Student: The target is the sulphur oxidation protein SoxZ domain-containing protein from Acinetobacter.

Target sequence: MSQLIFKAKLLDILTSVGDKGELKMRLVFKSQKYDKGLDEIVPCSQNVSVISDHHHMKDFYMSFKGREIYLPVELSTQMNGMNIFYKTTGDGKPLQLEEKAVKAA

Starting minibinder: NSEEFKKMSEEELEEMMAESADKVEDIIREVVKNNPEVVDIDPQEAYLVKDGKVGPGIALTLNDEEGKPVKDVVVELN

Predicted starting complex, target first:
Amino acid sequence: MSQLIFKAKLLDILTSVGDKGELKMRLVFKSQKYDKGLDEIVPCSQNVSVISDHHHMKDFYMSFKGREIYLPVELSTQMNGMNIFYKTTGDGKPLQLEEKAVKAA
Amino acid sequence: NSEEFKKMSEEELEEMMAESADKVEDIIREVVKNNPEVVDIDPQEAYLVKDGKVGPGIALTLNDEEGKPVKDVVVELN
């Protein structure tokens, strides 16, 4: 099984309350799209749904606003493919490359 | 498991994606050709970790006239 890792700039963390009172949370990433009619790349956003196991991490994600991160994601489908979205996976944390880890002095 | 990814340098990751960049345009055009109902495509640079190896990829979200996602395709760029 392959793991998918997005490389993107985190713009915002949005929360809402669902119909049954449940917390919903999304990460909003800066992205681009190819517009077929214009034959151009134009700016857009890409959402990643934060699964409930990771809802406690809101302040952690906020610390990454404006920064480009490497985020593990999983594609989810529901209702026979009618609800297609990316979601957080694993421990929900952006990956830190070993070369950039701060050494203890 | 992302252990192999963390061992990569940022330079290696950027080179890997840059070497595959020409393939991205060809893939987008092929997807547009094969999906005439699609009016825009959201390409997202991504890395794939498969069998302990890190490779370049691209996640494409194909959208209809109303901007609704109708299909997602993940492509290995090798």

All structures and binding changes here are computed predictions, not laboratory measurements.

In what direction, if any, would the binder replacement Asp40→Glu move binding?

Tutor: Predicted binding stays put, so the starting sequence remains the working design. On the binder's first strand, either acid forms a salt bridge with target Lys33 while lying near the like charge of target Asp35.

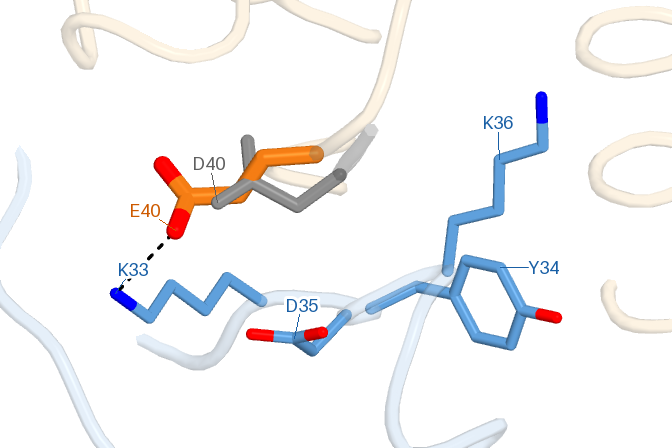
Asp40→Glu beside target Lys33 and Asp35, with the old side chain gray, the new one orange and target residues blue. Only one of the repeated predictions is pictured each time, with dashes for its possible hydrogen bonds; the description keeps to bonds found in a majority of the models.

Student: Give me a call on Glu25→Lys with Asp72→Phe: keep, cut, or indifferent?

Tutor: Keep; predicted binding improves, and both enter the working design. Asp72, on the third strand, holds a charge against target Leu75, Ile84 and Tyr86. Phenylalanine plausibly suits that nonpolar patch better, and also reaches target Phe85. Lys25, in the second helix, grazes target Asp39, where the glutamate had no steady contact. Neither replacement can take sole credit.

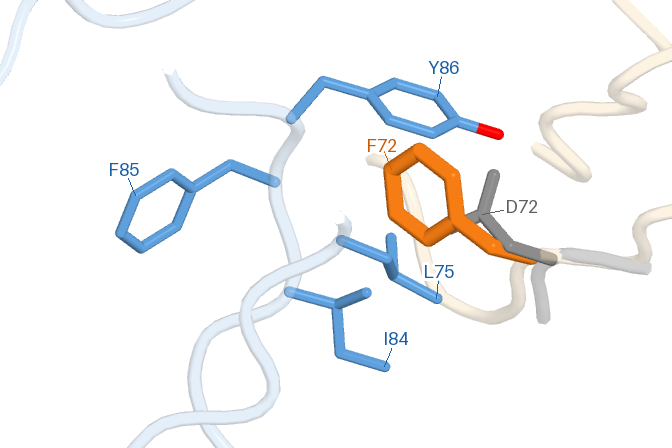
Asp72→Phe with target Leu75, Ile84, Phe85 and Tyr86.

Student: Which direction does binding move with Tyr47→Ile?

Tutor: Sharply downward in the prediction, with no reliable bound arrangement. Tyr47, on the first strand, makes a backbone hydrogen bond with target Ile5 and rests against target Lys7 and Tyr70. Isoleucine favors strands but presumably cannot replace the broad ring, so tyrosine stays.

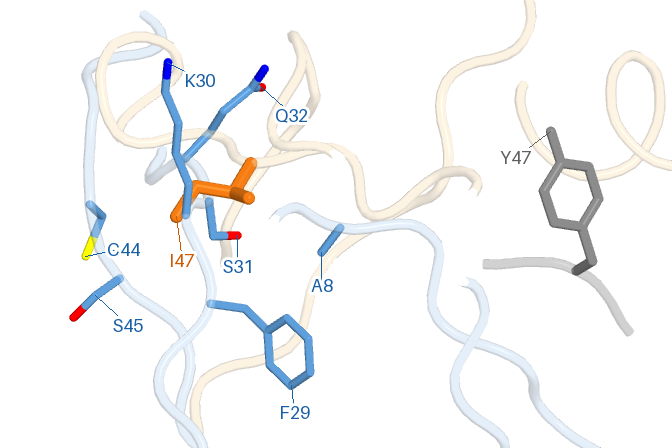
Tyr47→Ile laid onto the earlier design's pose, with target Ala8, Phe29, Lys30, Ser31 and Gln32.

Student: Glu45→His with Val74→Ile would impair recognition of the target. True?

Tutor: True, recognition is predicted to suffer, and both are dropped. Glu45 pairs its backbone with target Lys7, whereas histidine only brushes that area. On the third strand, Val74 touches target Leu4, but isoleucine finds no steady partner. Either loss could matter.

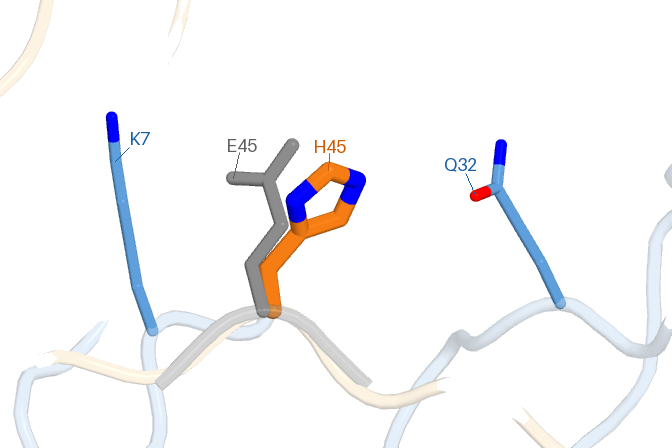
Glu45→His near target Lys7 and Gln32.

Student: Glu10→Leu with Phe72→Met: keep or toss, binding-wise?

Tutor: Toss; modelled binding worsens. Methionine keeps the same neighbors as Phe72. Leu10, in the second helix, meets target Tyr70 but gives up the glutamate's salt bridge to target Lys100 and backbone hydrogen bond to target Glu99. Binder Lys6 also loses its backbone bond to target Glu98. A looser hold on that end of the target may be responsible, though methionine could contribute.

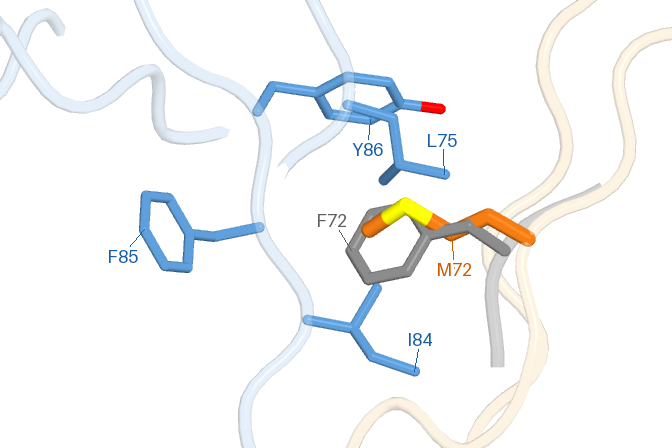
Phe72→Met with target Leu75, Ile84, Phe85 and Tyr86.

Student: Is binding lower or higher after the binder's Lys7→Asp and Pro69→Glu?

Tutor: Much lower, as computed, with no trustworthy pose, so neither is kept. The lysine, in the first helix, only skims target Glu98, and the loop proline only skims target Ile84. Such light contacts don't explain the drop, though charge repulsion or a floppier loop might.

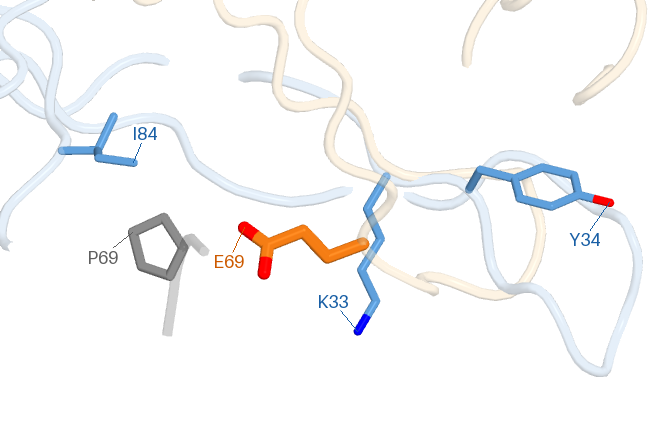
Pro69→Glu laid onto the earlier design's pose, with target Lys33, Tyr34 and Ile84.

Student: In what direction, if any, would Gly57→Val move binding?

Tutor: Strongly upward in the prediction, and it joins the working design. Glycine has no steady target contact, and valine just grazes target Leu4. Elsewhere, binder Glu10 gains a hydrogen bond to target Tyr70, while some nonpolar contacts come and go. That hardly explains so large a gain. Position 57 lies in the second strand, and valine favors strands far more than glycine, so it may steady the fold.

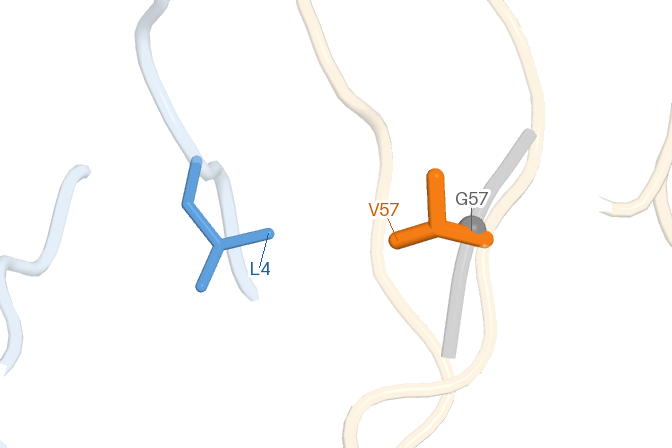
Gly57→Val near target Leu4.

Student: What's your call on Ile28→Val: keep, cut, or indifferent?

Tutor: Indifferent; predicted binding is flat, and isoleucine stays. From the second helix it touches target Tyr34 and Ile41. The smaller valine retains only Tyr34, suggesting that the extra reach is dispensable.

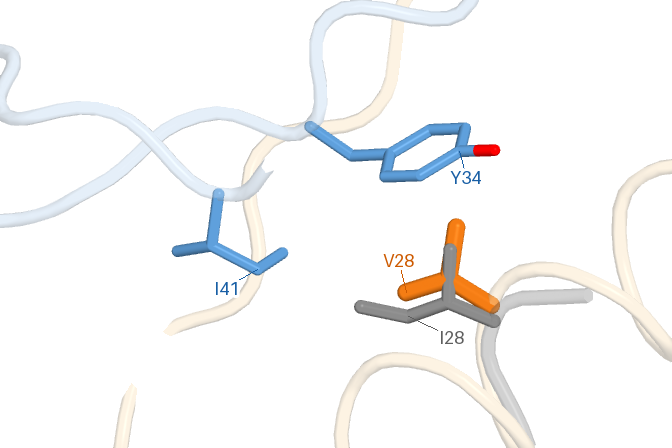
Ile28→Val with target Tyr34 and Ile41.

Student: Which way does binding move with Lys71→Pro?

Tutor: Downward in the model, so lysine stays. Its faint contact with target Ile84 disappears, as does binder Lys68's hydrogen bond to the backbone of target Met82. Proline lacks a backbone NH and may distort the third strand.

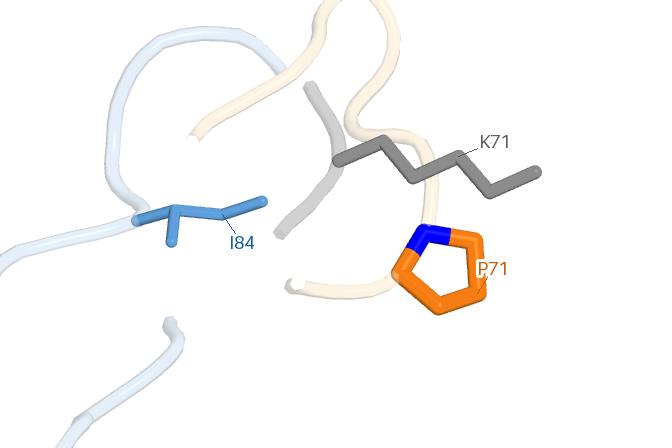
Lys71→Pro near target Ile84.

Student: Asp42→Lys with Phe72→Tyr would impair recognition. True?

Tutor: Not true; predicted recognition holds steady, and the working design is unchanged. Tyrosine sits against target Leu75 and Tyr86, as phenylalanine does. On the first strand, Asp42 lightly touches target Gln32, Lys33 and Gln46, whereas lysine hydrogen-bonds to the backbone of target Ser45. Both seem tolerated, though opposing effects could cancel.

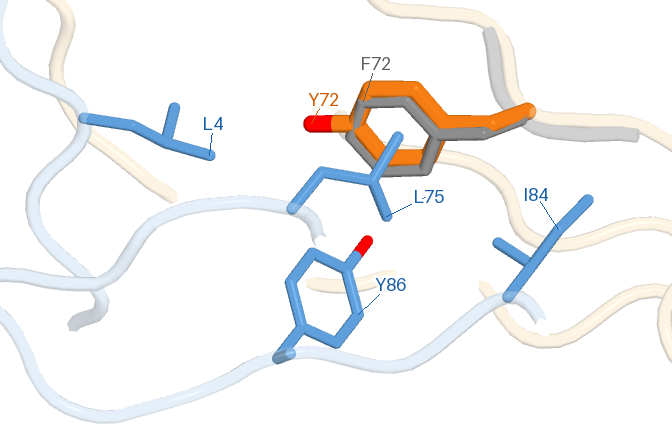
Phe72→Tyr with target Leu4, Leu75, Ile84 and Tyr86.

Student: Asp42→Asn: keep or toss?

Tutor: Keep; computed binding improves, and this becomes the working design. Asparagine turns the aspartate's glancing contacts into a hydrogen bond with the backbone of target Gln32. Its amide can donate such a bond, which a carboxylate cannot. Lysine bonded elsewhere without a net gain in its pair, so placement may matter.

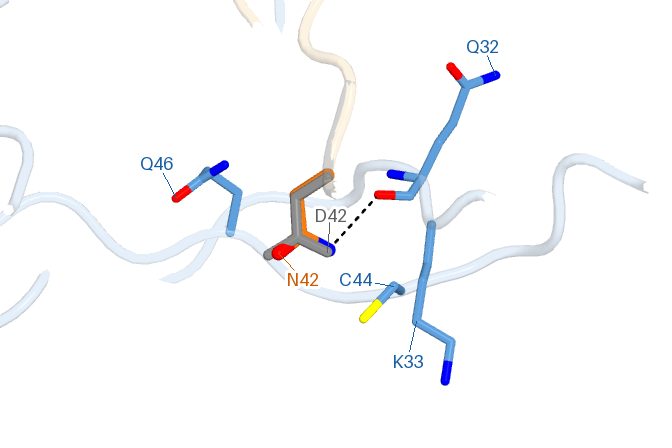
Asp42→Asn with target Gln32, Lys33, Cys44 and Gln46.

Student: Is binding lower or higher after Leu13→Ile?

Tutor: Predicted to be lower, so leucine stays. From the second helix it spans target Tyr70 and Leu97. Isoleucine reaches only Tyr70, and binder Glu10 loses its backbone bond to target Glu99. Shape evidently matters here as well as hydrophobicity.

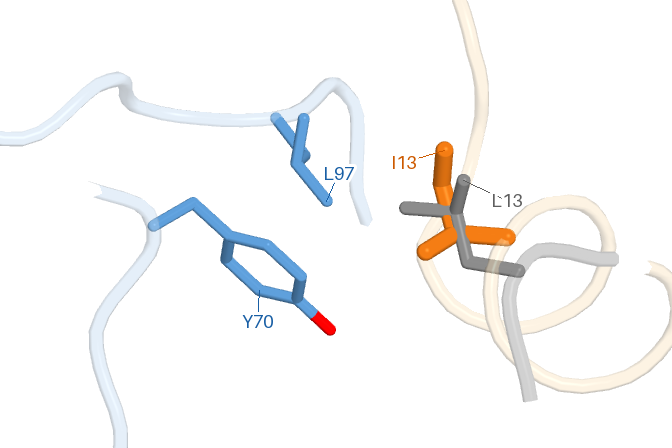
Leu13→Ile with target Tyr70 and Leu97.

Student: Where, if anywhere, would Ser9→Met move binding?

Tutor: Far downward in the prediction, and it is discarded. Ser9, in the loop between the helices, sits lightly by target Leu97 and Glu99. Methionine reaches target Tyr70, but binder Phe5 loses target Leu97, and the backbone bonds to target Glu98 and Glu99 vanish. The long side chain probably pushes this region out of alignment.

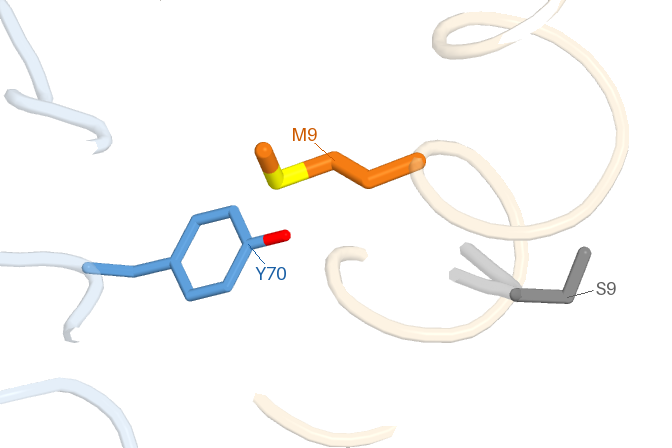
Ser9→Met near target Tyr70, with the old binder laid onto the new pose.

Student: Your call on Ala46→Arg with Ala59→Phe: keep, cut, or indifferent?

Tutor: Cut; modelled binding worsens greatly. Ala46, on the first strand, nestles against target Leu4 and Phe6. Arginine loses Leu4 but hydrogen-bonds to target Tyr86. On the second strand, Ala59 grazes that tyrosine, while phenylalanine meets target Leu75. Binder Asn42 also loses its bond to target Gln32. The added bulk may crowd the interface, but I can't apportion the blame.

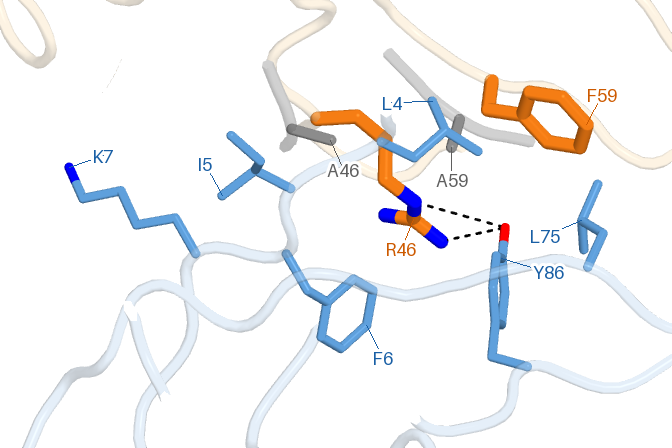
Ala46→Arg and Ala59→Phe with target Leu4, Phe6, Leu75 and Tyr86.

Student: Which direction does binding move with Leu13→Glu and Lys71→Glu?

Tutor: Steeply downward, as predicted, so neither is carried forward. Position 71 still only brushes target Ile84. Glu13 retains leucine's neighbors, adding a salt bridge to target Lys7 and a hydrogen bond to target Tyr70, yet binder Glu10 again loses its bond to target Glu99. The new bonds may not repay burying a charge beside target Leu97, though Glu71 could share responsibility.

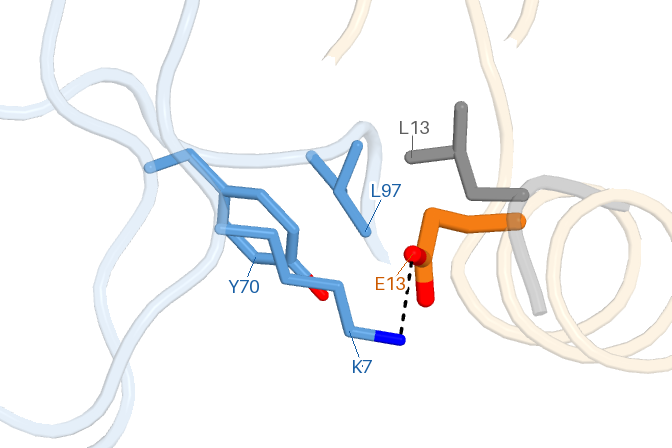
Leu13→Glu with target Lys7, Tyr70 and Leu97.

Student: The binder's Ser2→Asp would impair recognition. True?

Tutor: Not true; predicted recognition is steady, and serine stays. In this terminal loop, aspartate keeps the contact with target Leu95 but loses the hydrogen bond to target Gln3, which apparently contributes little.

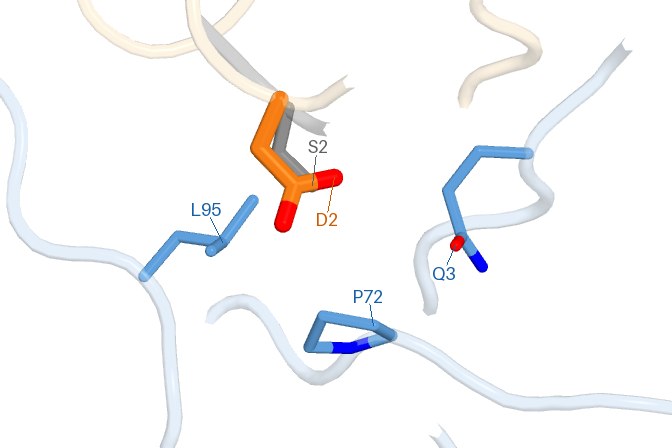
Ser2→Asp with target Gln3, Pro72 and Leu95.

Student: Asp40→Ser with Pro43→Ile: keep or toss?

Tutor: Keep; predicted binding improves, and both enter the working design. Serine gives up the aspartate's contact with target Lys33 and just skirts target Tyr34 and Asp35. Ile43 retains proline's backbone bond to target Ser31, adds backbone pairing with target Gln32, and trades side-chain contacts with Gln32 and Lys33 for target Ile41. Restoring a backbone NH plausibly completes the strand pairing, but neither replacement is tested alone.

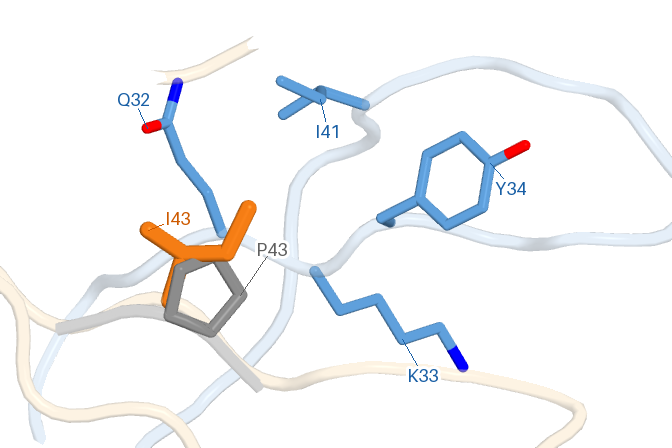
Pro43→Ile with target Gln32, Lys33, Tyr34 and Ile41.

Student: Is binding lower or higher after Ser9→Thr?

Tutor: Neither; it is essentially the same in the model, so serine stays. Threonine leans more firmly on target Glu99. Unlike methionine, it seems small enough to leave the neighboring bonds intact.

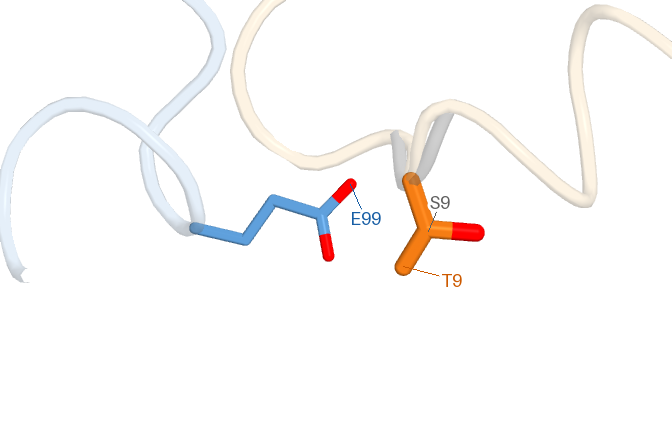
Ser9→Thr beside target Glu99.

Student: Which design comes out best overall?

Tutor: The one carrying Glu25→Lys, Asp40→Ser, Asp42→Asn, Pro43→Ile, Gly57→Val and Asp72→Phe. Its interface is confidently modelled, and it is predicted to bind far better than the start.

Final sequence: NSEEFKKMSEEELEEMMAESADKVKDIIREVVKNNPEVVSINIQEAYLVKDGKVGPVIALTLNDEEGKPVKFVVVELN

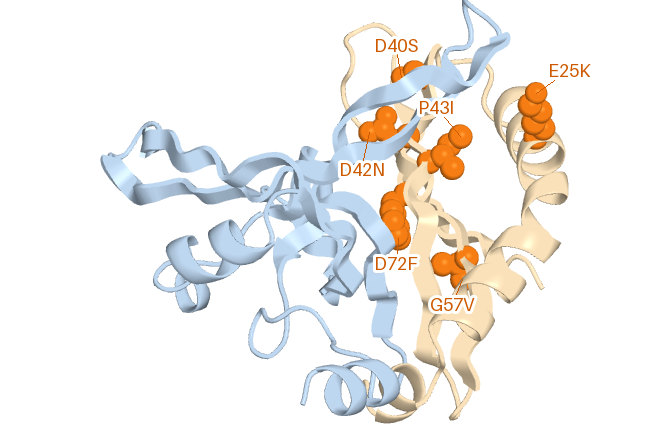
The final complex, with the target pale blue, the binder pale orange and side chains that differ from the start as orange spheres.

Student: What does this target want from a binder?

Tutor: The predictions favor a first strand, binder positions 39 to 49, that pairs its backbone with target Gln3, Ile5, Lys7, Gln32, Tyr34 and Lys36. Along it they favor asparagine at 42 and tyrosine at 47 and, judging from paired replacements, a strand-forming residue at 43 and a small one at 46. Valine at 57 appears to support the fold, and an aromatic ring at 72 suits target Leu75, Ile84 and Tyr86.

In the binder's helices, Phe5 and Leu13 cover target Tyr70 and Leu97, while Lys6 and Glu10 make backbone bonds to target Glu98 and Glu99. The predictions argue against bulk at 9, reshaping Leu13, losing the ring at 47 and proline at 71. Less certainly, they discourage enlarging 46 and 59 together or putting acids at both 7 and 69. New side-chain contacts tend not to pay when the existing backbone bonds are lost.